# Designing a minibinder against Neisseria TlpA

The target is the thiol:disulfide interchange protein TlpA from Neisseria.

Target sequence: MQKKKWYSWLKEGLKLLVFILLISISLDWWRKPKEPENFAQQALLTLSQHDITLAEFSQDHVAVLYFWGSWCGICKHTSPTVEKLRANGIPVLSVALSSGSDEEVRQYLHQHNLQFDTVSDPQGLLAKQWQIAVTPTIVLLKNGKILHSTSGISSYWGLRTRIGLFNLVY

Starting binder sequence: RRRIRRRIMIILQIIVGIAQINQVQYYDPDDDDDGKVRRRAIAEIRIVLLFALIMTLLTYYDDDD

Modelled complex:
């Protein structure tokens, strides 16, 4: 009796897990940013005055492109995870969407102990080019090519595993 | 009863799906049309409902075992 009841609930639990995974994959696909033409060669100026391209930034290594905003409450949970990736040697470039002046963005980064290099997009021009519909959005790229994107709360080890796999495969 | 368990699982699927939708903040760089954000949210809800329907149909088929 208990064995059949327990097995029945295990089957329902497995079905719910499958549902969660399918929804997660489908929403990431639906939310996927659309890269602009020649995005890898577009010169970007960071708040630390580095003039870089995404091709240079992601040369021979998986790198992280992180879209966020100071108005985004959920980004408070994802930004520390992205900072931990940076602190552990993964190249990170962030884009602060509609987050005010350069100084306001610098103050936010300092207040939240975030050291990843940041491109400020106060008017949302980069967001329009990339068709960013939600934040937080994380894009993994290598050699100027997009490998993966995900939106929402992400775990450090979940992201680290995906980065390691993509470095191995690509 | 099997029927009650299935209703509980459907409700849980919808709750979990809505929670996954709420893990993001919708963004419109033009900031001039609340309709775009609403249409986006409705589209994501439709995705959740579609998968909930699919899972319900799959469980119906599997219940013959």
């Amino acid at each position: 009796m208990q064995k059949k009841k327990w097995y029945s609930w295990l089957k329902e639990g497995l079905k719910l897990l499958v549902f969660i995974l399918l929804i997660s994959i489908s929403l990431d696909w639906w939310r996927k940013p659309k890269e602009p033409e020649n995005f890898a060669q577009q010169a970007l100026l960071t708040l630390s005055q580095h003039d870089i391209t995404l091709a240079e930034f992601s040369q021979d290594h998986v790198a992280v492109l992180y879209f966020w905003g100071s108005w985004c409450g959920i980004c408070k949970h994802t930004s520390p995870t992205v900072e931990k990736l940076r602190a552990n040697g993964i190249p990170v470039l962030s884009v602060a969407l509609s987050s005010g002046s350069d100084e306001e963005v610098r103050q936010y980064l300092h207040q939240h102990n975030l050291q990843f290099d940041t491109v400020s997009d106060p008017q949302g021009l980069l967001a329009k080019q990339w068709q960013i519909a939600v934040t937080p959005t994380i894009v993994l790229l290598k050699n100027g090519k997009i490998l993966h994107s995900t939106s929402g709360i992400s775990s450090y080890w979940g992201l680290r595993t995906r980065i390691g796999l993509f470095n191995l495969v690509y | 009863r099997r029927r009650i368990r299935r209703r509980i699982m459907i409700i849980l699927q919808i709750i979990v799906g809505i929670a996954q939708i709420n893990q993001v903040q919708y963004y419109d760089p033009d900031d001039d049309d609340d309709g775009k954000v609403r249409r986006r949210a409705i589209a994501e809800i439709r995705i959740v409902l579609l998968f909930a329907l699919i899972m319900t149909l799959l469980t119906y088929y599997d219940d013959d075992d």

Nothing here has been measured: every structure and every effect on binding is a model's prediction.

## Step 1: Y27L and E44D

Problem: Binder Y27 lies against target W71, L97, S98 and A127, hydrogen-bonds to S98 and pairs backbones with A133. Binder E44 touches target L27 and W30 and forms a salt bridge with R31. How would affinity compare with Y27L and E44D?

Solution: Predicted affinity is far lower, and the variant cannot be placed reliably. Leucine lacks tyrosine's ring and hydroxyl, and aspartate has less reach than glutamate, so either could be responsible. The starting design stays.

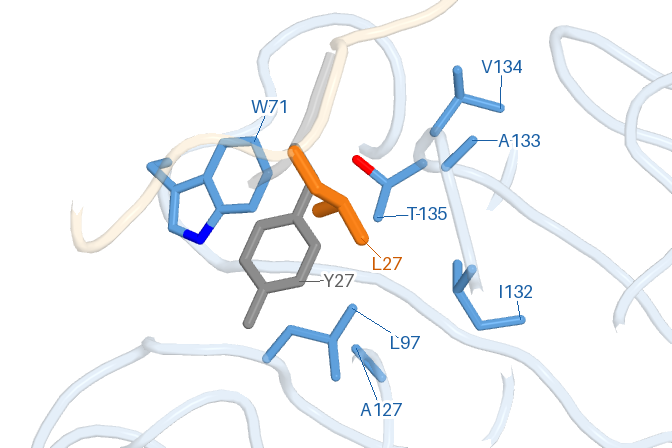
Y27L near target W71, L97 and A127, with the old side chain gray, the new one orange and target residues blue. In every panel, a dashed line is a polar contact in that particular model; the text counts only contacts that most of the models share.

## Step 2: T59D

Problem: T59, in the binder's second helix, rests against target K15. Does T59D compromise recognition?

Solution: No, predicted recognition improves. D59 forms a salt bridge with K15, which apparently outweighs having the like charge of target E12 nearby. T59D is carried forward in the best design so far.

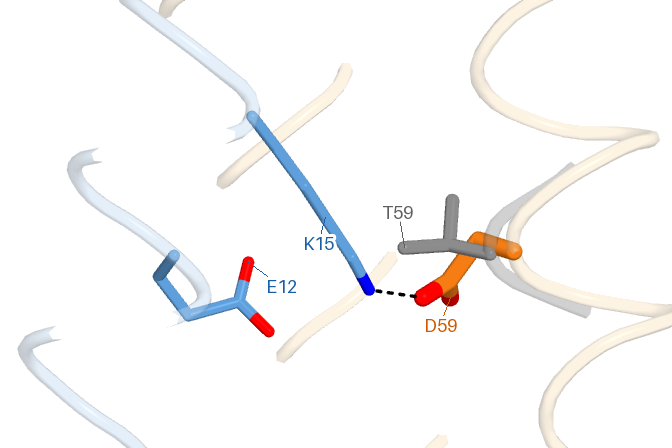
T59D beside target E12 and K15.

## Step 3: A43G and M55F

Problem: In the same helix, A43 touches target W30, and M55 meets target K15, V18 and F19. What do A43G and M55F do to the strength of the complex?

Solution: Nothing notable, in the prediction. G43 only grazes W30, while F55 covers V18, F19 and L22. Binder F51 loses touch with target S26, and binder A52 with F19, so gains and losses may cancel. Neither substitution is kept at this step.

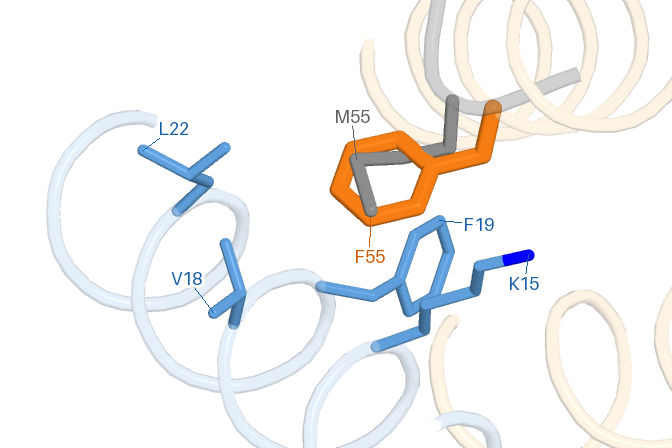
M55F among target K15, V18, F19 and L22.

## Step 4: M55N

Problem: Binder M55 still lies across target K15, V18 and F19. What happens to binding with M55N alone?

Solution: Predicted binding decreases. N55 makes only faint contact with K15 and F19. A short, polar amide is probably a poor cover for this largely hydrophobic patch, so methionine stays.

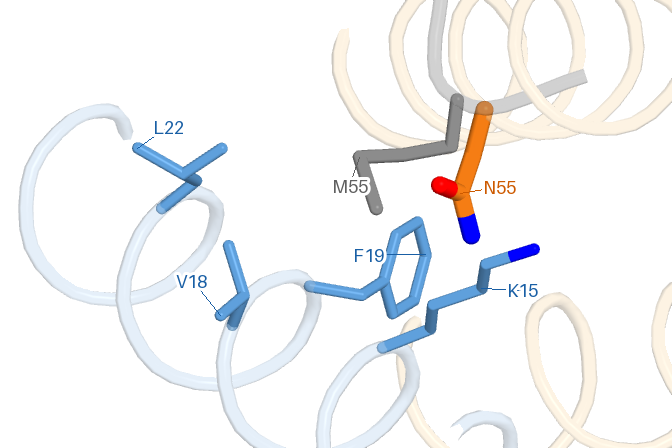
M55N with target K15, V18, F19 and L22.

## Step 5: R5K and M55I

Problem: R5, in the binder's first helix, forms a salt bridge with target E12, and M55 touches target K15, V18 and F19. Are R5K and M55I bad news for binding?

Solution: They are predicted to be neither good nor bad. K5 gives up the salt bridge but hydrogen-bonds to target S8 and touches W9 and E12. I55 reaches only F19, though staying hydrophobic may be why it seems better tolerated than asparagine. Neither is kept.

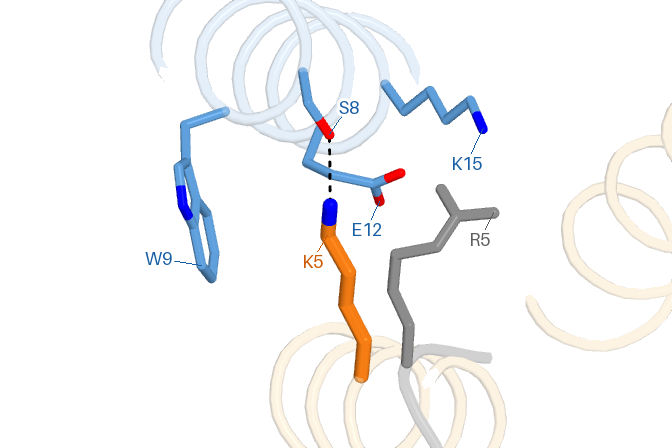
R5K near target S8, W9, E12 and K15.

## Step 6: E44R

Problem: Binder E44 sits against target L27 and W30 and pairs with the positive charge of R31. Does the E44R variant gain or lose affinity?

Solution: It loses a great deal of predicted affinity, and no dependable binding mode emerges. Reversing the charge would remove the salt bridge and set one arginine against another. Because this is a lone substitution, the loss can be traced to position 44. Glutamate stays.

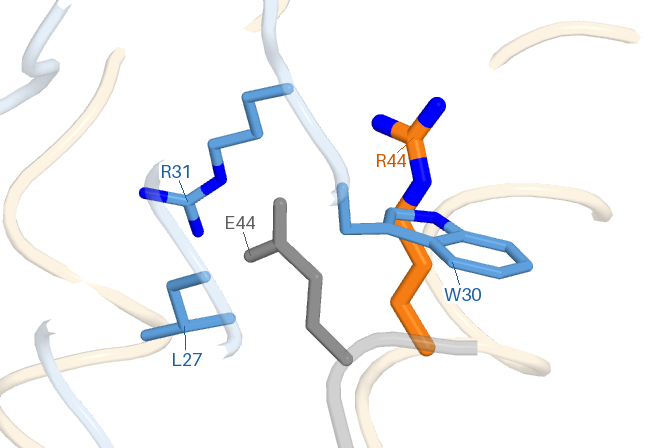
E44R beside target L27, W30 and R31.

## Step 7: Q25L and Y26F

Problem: In the binder's loop, Q25 touches target W71 and C72, hydrogen-bonds to the G73 backbone and pairs backbones with T135. Binder Y26 rests on target V134. How would a version with Q25L and Y26F compare?

Solution: Its predicted affinity is much lower, with its position on the target uncertain. Both substitutions remove polar groups, and leucine could not make the side-chain bond to G73. That is a possible cause, but the two effects cannot be separated. Both are dropped.

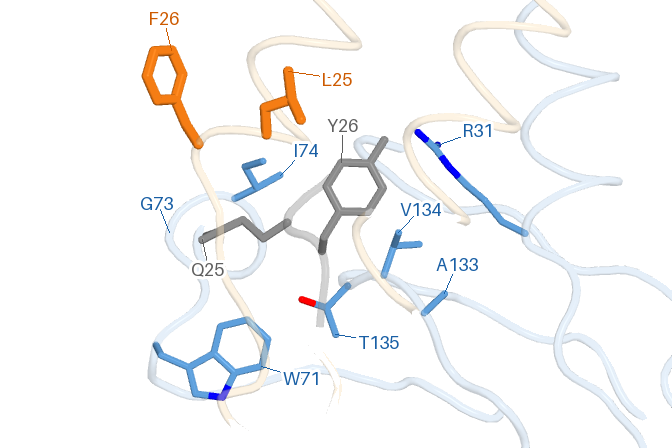
Q25L and Y26F, with the variant overlaid on the earlier design's pose, near target W71, G73, V134 and T135.

## Step 8: M9L and E44D

Problem: M9, in the binder's first helix, touches target E12, while binder E44 bridges to target R31 beside L27 and W30. Do M9L and E44D compromise recognition?

Solution: Yes, severely in the prediction, which yields no trustworthy complex. E44D has now appeared in two large losses with different partners. This suggests that negative charge is not enough without glutamate's reach, although M9L is not cleared. Neither is kept.

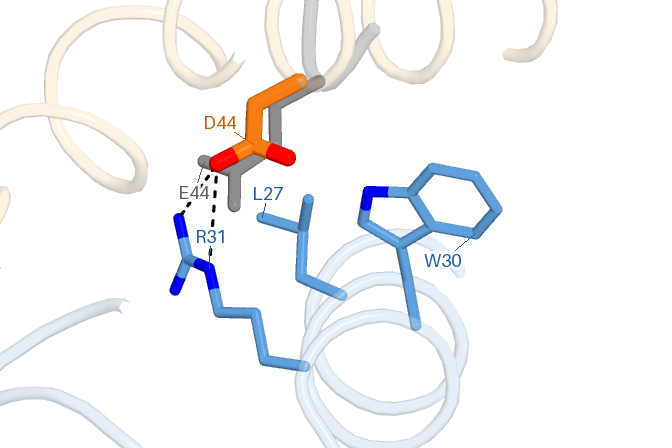
E44D next to target L27, W30 and R31.

## Step 9: Y27I and A43F

Problem: Binder Y27 nestles among target W71, L97, S98 and A127, with hydrogen bonds to S98 and A133. Binder A43 touches target W30. What do Y27I and A43F do to the complex?

Solution: They are predicted to weaken it greatly, leaving its arrangement unresolved. Isoleucine can replace neither the aromatic surface nor the bond to S98, and phenylalanine may crowd W30. Either could explain the loss, and both are discarded.

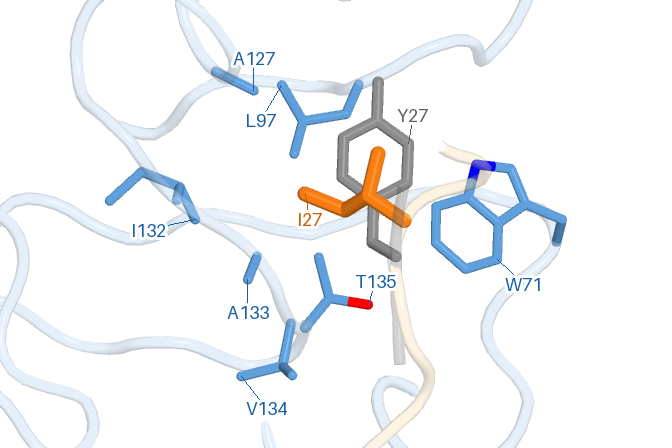
Y27I among target W71, L97, A127 and A133.

## Step 10: E44Q and F51L

Problem: Binder E44 pairs with target R31, and binder F51, further along the second helix, covers target F19, L22, I23 and S26. What happens to binding with E44Q and F51L?

Solution: Predicted binding falls sharply, and the binder has no convincing placement. Glutamine keeps glutamate's length but not its charge, which fits the idea that position 44 needs both. Losing the ring at 51 may also contribute. The best design so far stands.

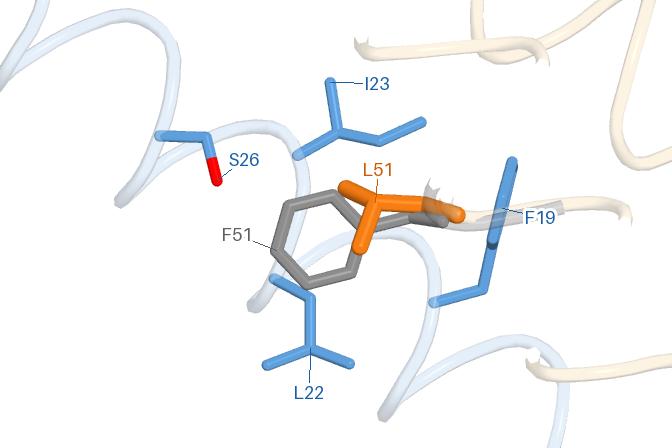
F51L facing target F19, L22, I23 and S26.

## Step 11: R40L and A52E

Problem: In the binder's second helix, R40 touches target A133 and A52 touches target F19. Are R40L and A52E bad news?

Solution: Yes, predicted binding is far worse, and the complex cannot be modelled with confidence. Glutamate would bring a charge up against hydrophobic F19, a plausible penalty, though leucine at 40 could share the blame. Neither is carried forward.

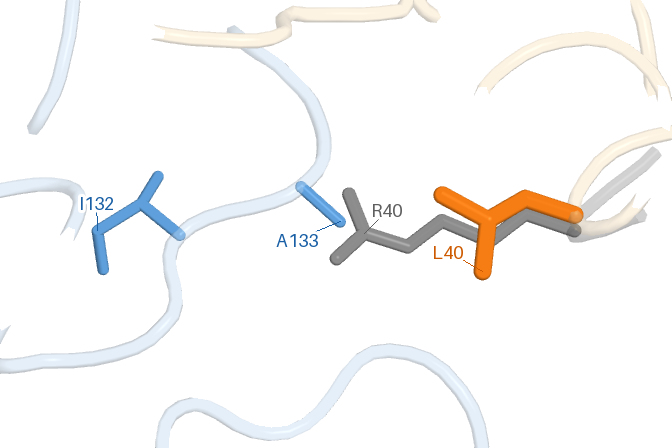
R40L near target I132 and A133.

## Step 12: Q20E and D30E

Problem: Q20, in the binder's first helix, touches target I20 and I23 and hydrogen-bonds to the I20 backbone. Binder loop residue D30 forms a salt bridge with target K128. Does a variant with Q20E and D30E gain or lose affinity?

Solution: It loses predicted affinity. E30 preserves the salt bridge. E20 keeps I23 and hydrogen-bonds to target S24 but lets go of I20, and binder I21 loses its backbone bond to target R31. A charge among hydrophobic residues seems the likelier culprit. Both substitutions are dropped.

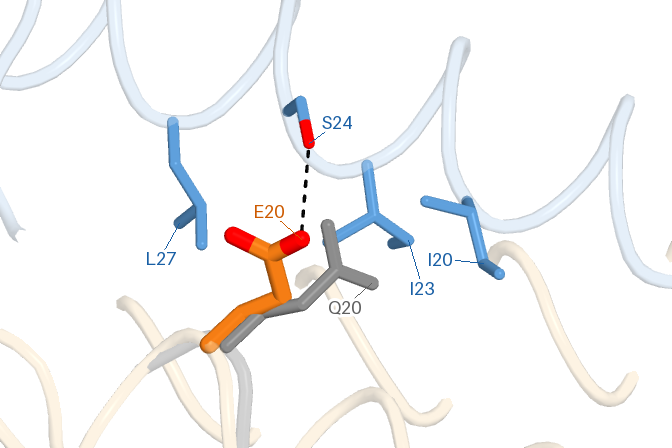
Q20E beside target I20, I23, S24 and L27.

## Step 13: Q13R and F51H

Problem: Binder Q13, in the first helix, touches target F19. Binder F51 lies on target F19, L22, I23 and S26. How would affinity compare with Q13R and F51H?

Solution: Predicted affinity is higher. R13 still touches F19, while H51 retains F19, L22 and I23 and now hydrogen-bonds to S26. A ring with polar atoms may suit a hydrophobic patch edged by serine, though R13 could also help. Both join the best design so far.

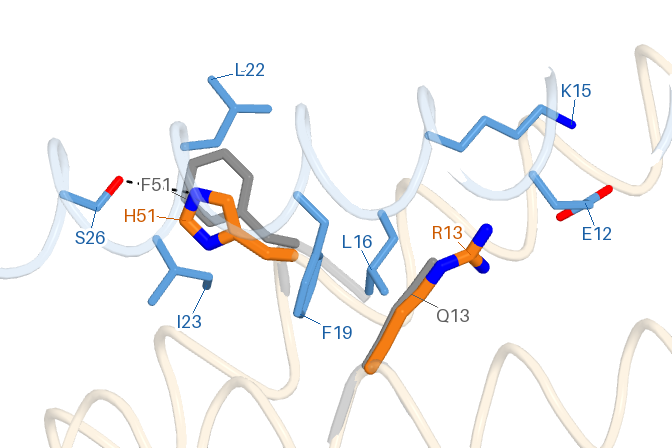
F51H and Q13R with target F19, L22, I23 and S26.

## Step 14: Q20F and M55F

Problem: Binder Q20 touches target I20 and I23 and bonds to the I20 backbone, while binder M55 now touches only target K15. Do Q20F and M55F compromise recognition?

Solution: No, recognition is predicted to improve. F20 spreads over target I20, I23, S24 and L27, and its backbone bonds to R31 as binder I21 loses that link. F55 covers V18, F19 and L22. Burying more hydrophobic surface probably helps. M55F brought no net gain alongside A43G, which hints at a larger role for F20 without establishing it. Both are kept.

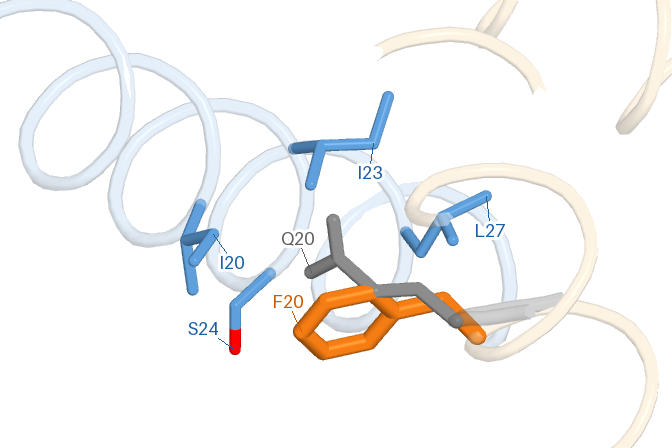
Q20F against target I20, I23, S24 and L27.

## Step 15: R13M and Q25W

Problem: Binder R13 rests on target F19. Binder Q25 touches target W71 and C72 and hydrogen-bonds to the backbones of G73 and T135. What do R13M and Q25W do to the complex?

Solution: They weaken it in the prediction. M13 keeps F19, and W25 touches W71, C72, G73 and I74 while still pairing with T135. However, the bond to G73 disappears, as does a salt bridge between binder D62 and target K15. Extra packing may not repay those polar losses. Neither is kept.

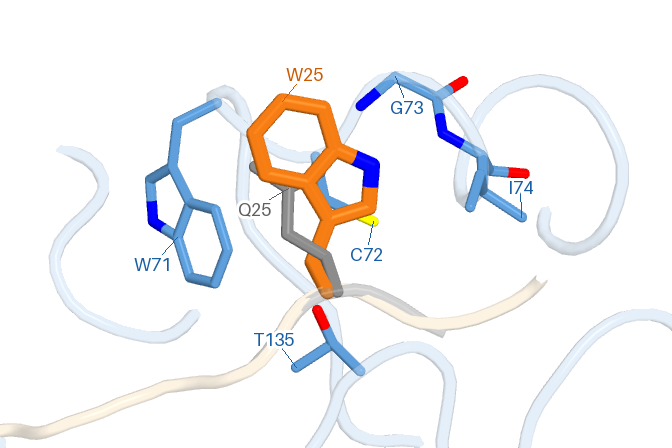
Q25W beside target W71, C72, G73, I74 and T135.

## Step 16: R40Q and A43G

Problem: Binder R40 touches target A133, and binder A43 touches target W30. What happens to binding with R40Q and A43G?

Solution: Predicted binding increases. Q40 keeps A133, leans on W30 and hydrogen-bonds to it through its own backbone, while G43 only brushes that tryptophan. Smaller side chains may let the helix settle differently around W30, but neither substitution can be credited alone. Both are kept.

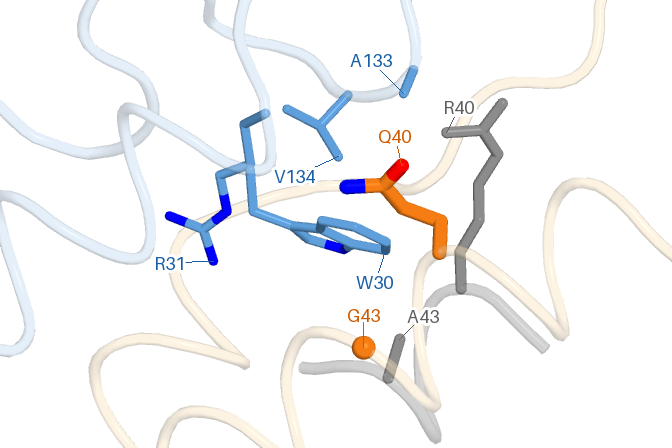
R40Q and A43G near target W30, R31, A133 and V134.

## What this target wants from a binder

The best design overall carries Q13R, Q20F, R40Q, A43G, F51H, M55F and T59D. It is predicted to bind far better than the starting design, with a confidently modelled interface.

Final binder sequence: RRRIRRRIMIILRIIVGIAFINQVQYYDPDDDDDGKVRRQAIGEIRIVLLHALIFTLLDYYDDDD

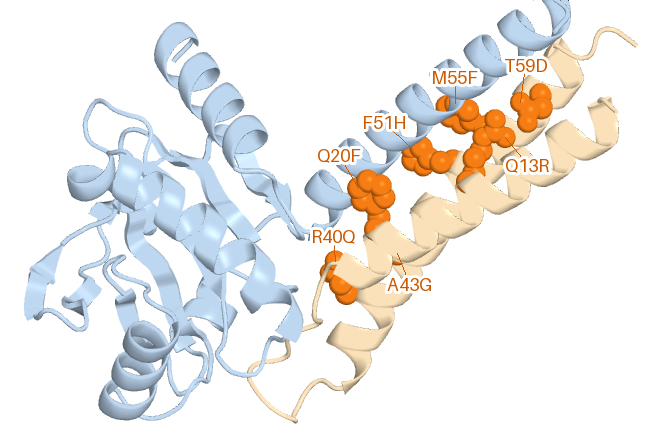
The whole final complex, with the target pale blue, the binder pale orange and side chains that differ from the start as orange spheres.

The predictions favor covering the target's hydrophobic helix, from V18 to W30, with rings: phenylalanine at binder positions 20 and 55, and histidine at 51, where it can also bond to target S26. Near target W30, they favor glutamine at 40 together with glycine at 43.

Acidic side chains are favored opposite the target's positive charges. Binder E44 pairs with target R31, and every variant that shortened, neutralized or reversed it fared far worse. Binder D59 pairs with target K15, D62 with K11 and K15, and D30 with K128.

In the binder's loop, the predictions favor keeping Q25 and Y27, whose backbones pair with target T135 and A133, while the tyrosine also packs by W71 and L97 and bonds to S98. These residues were only changed alongside others, so their individual importance is inferred.

On the same evidence, avoid replacing E44, swapping Y27 for an aliphatic residue, putting a hydrophobic side chain at 25 or asparagine at 55, and placing acids at 20 or 52 against the target's hydrophobic face.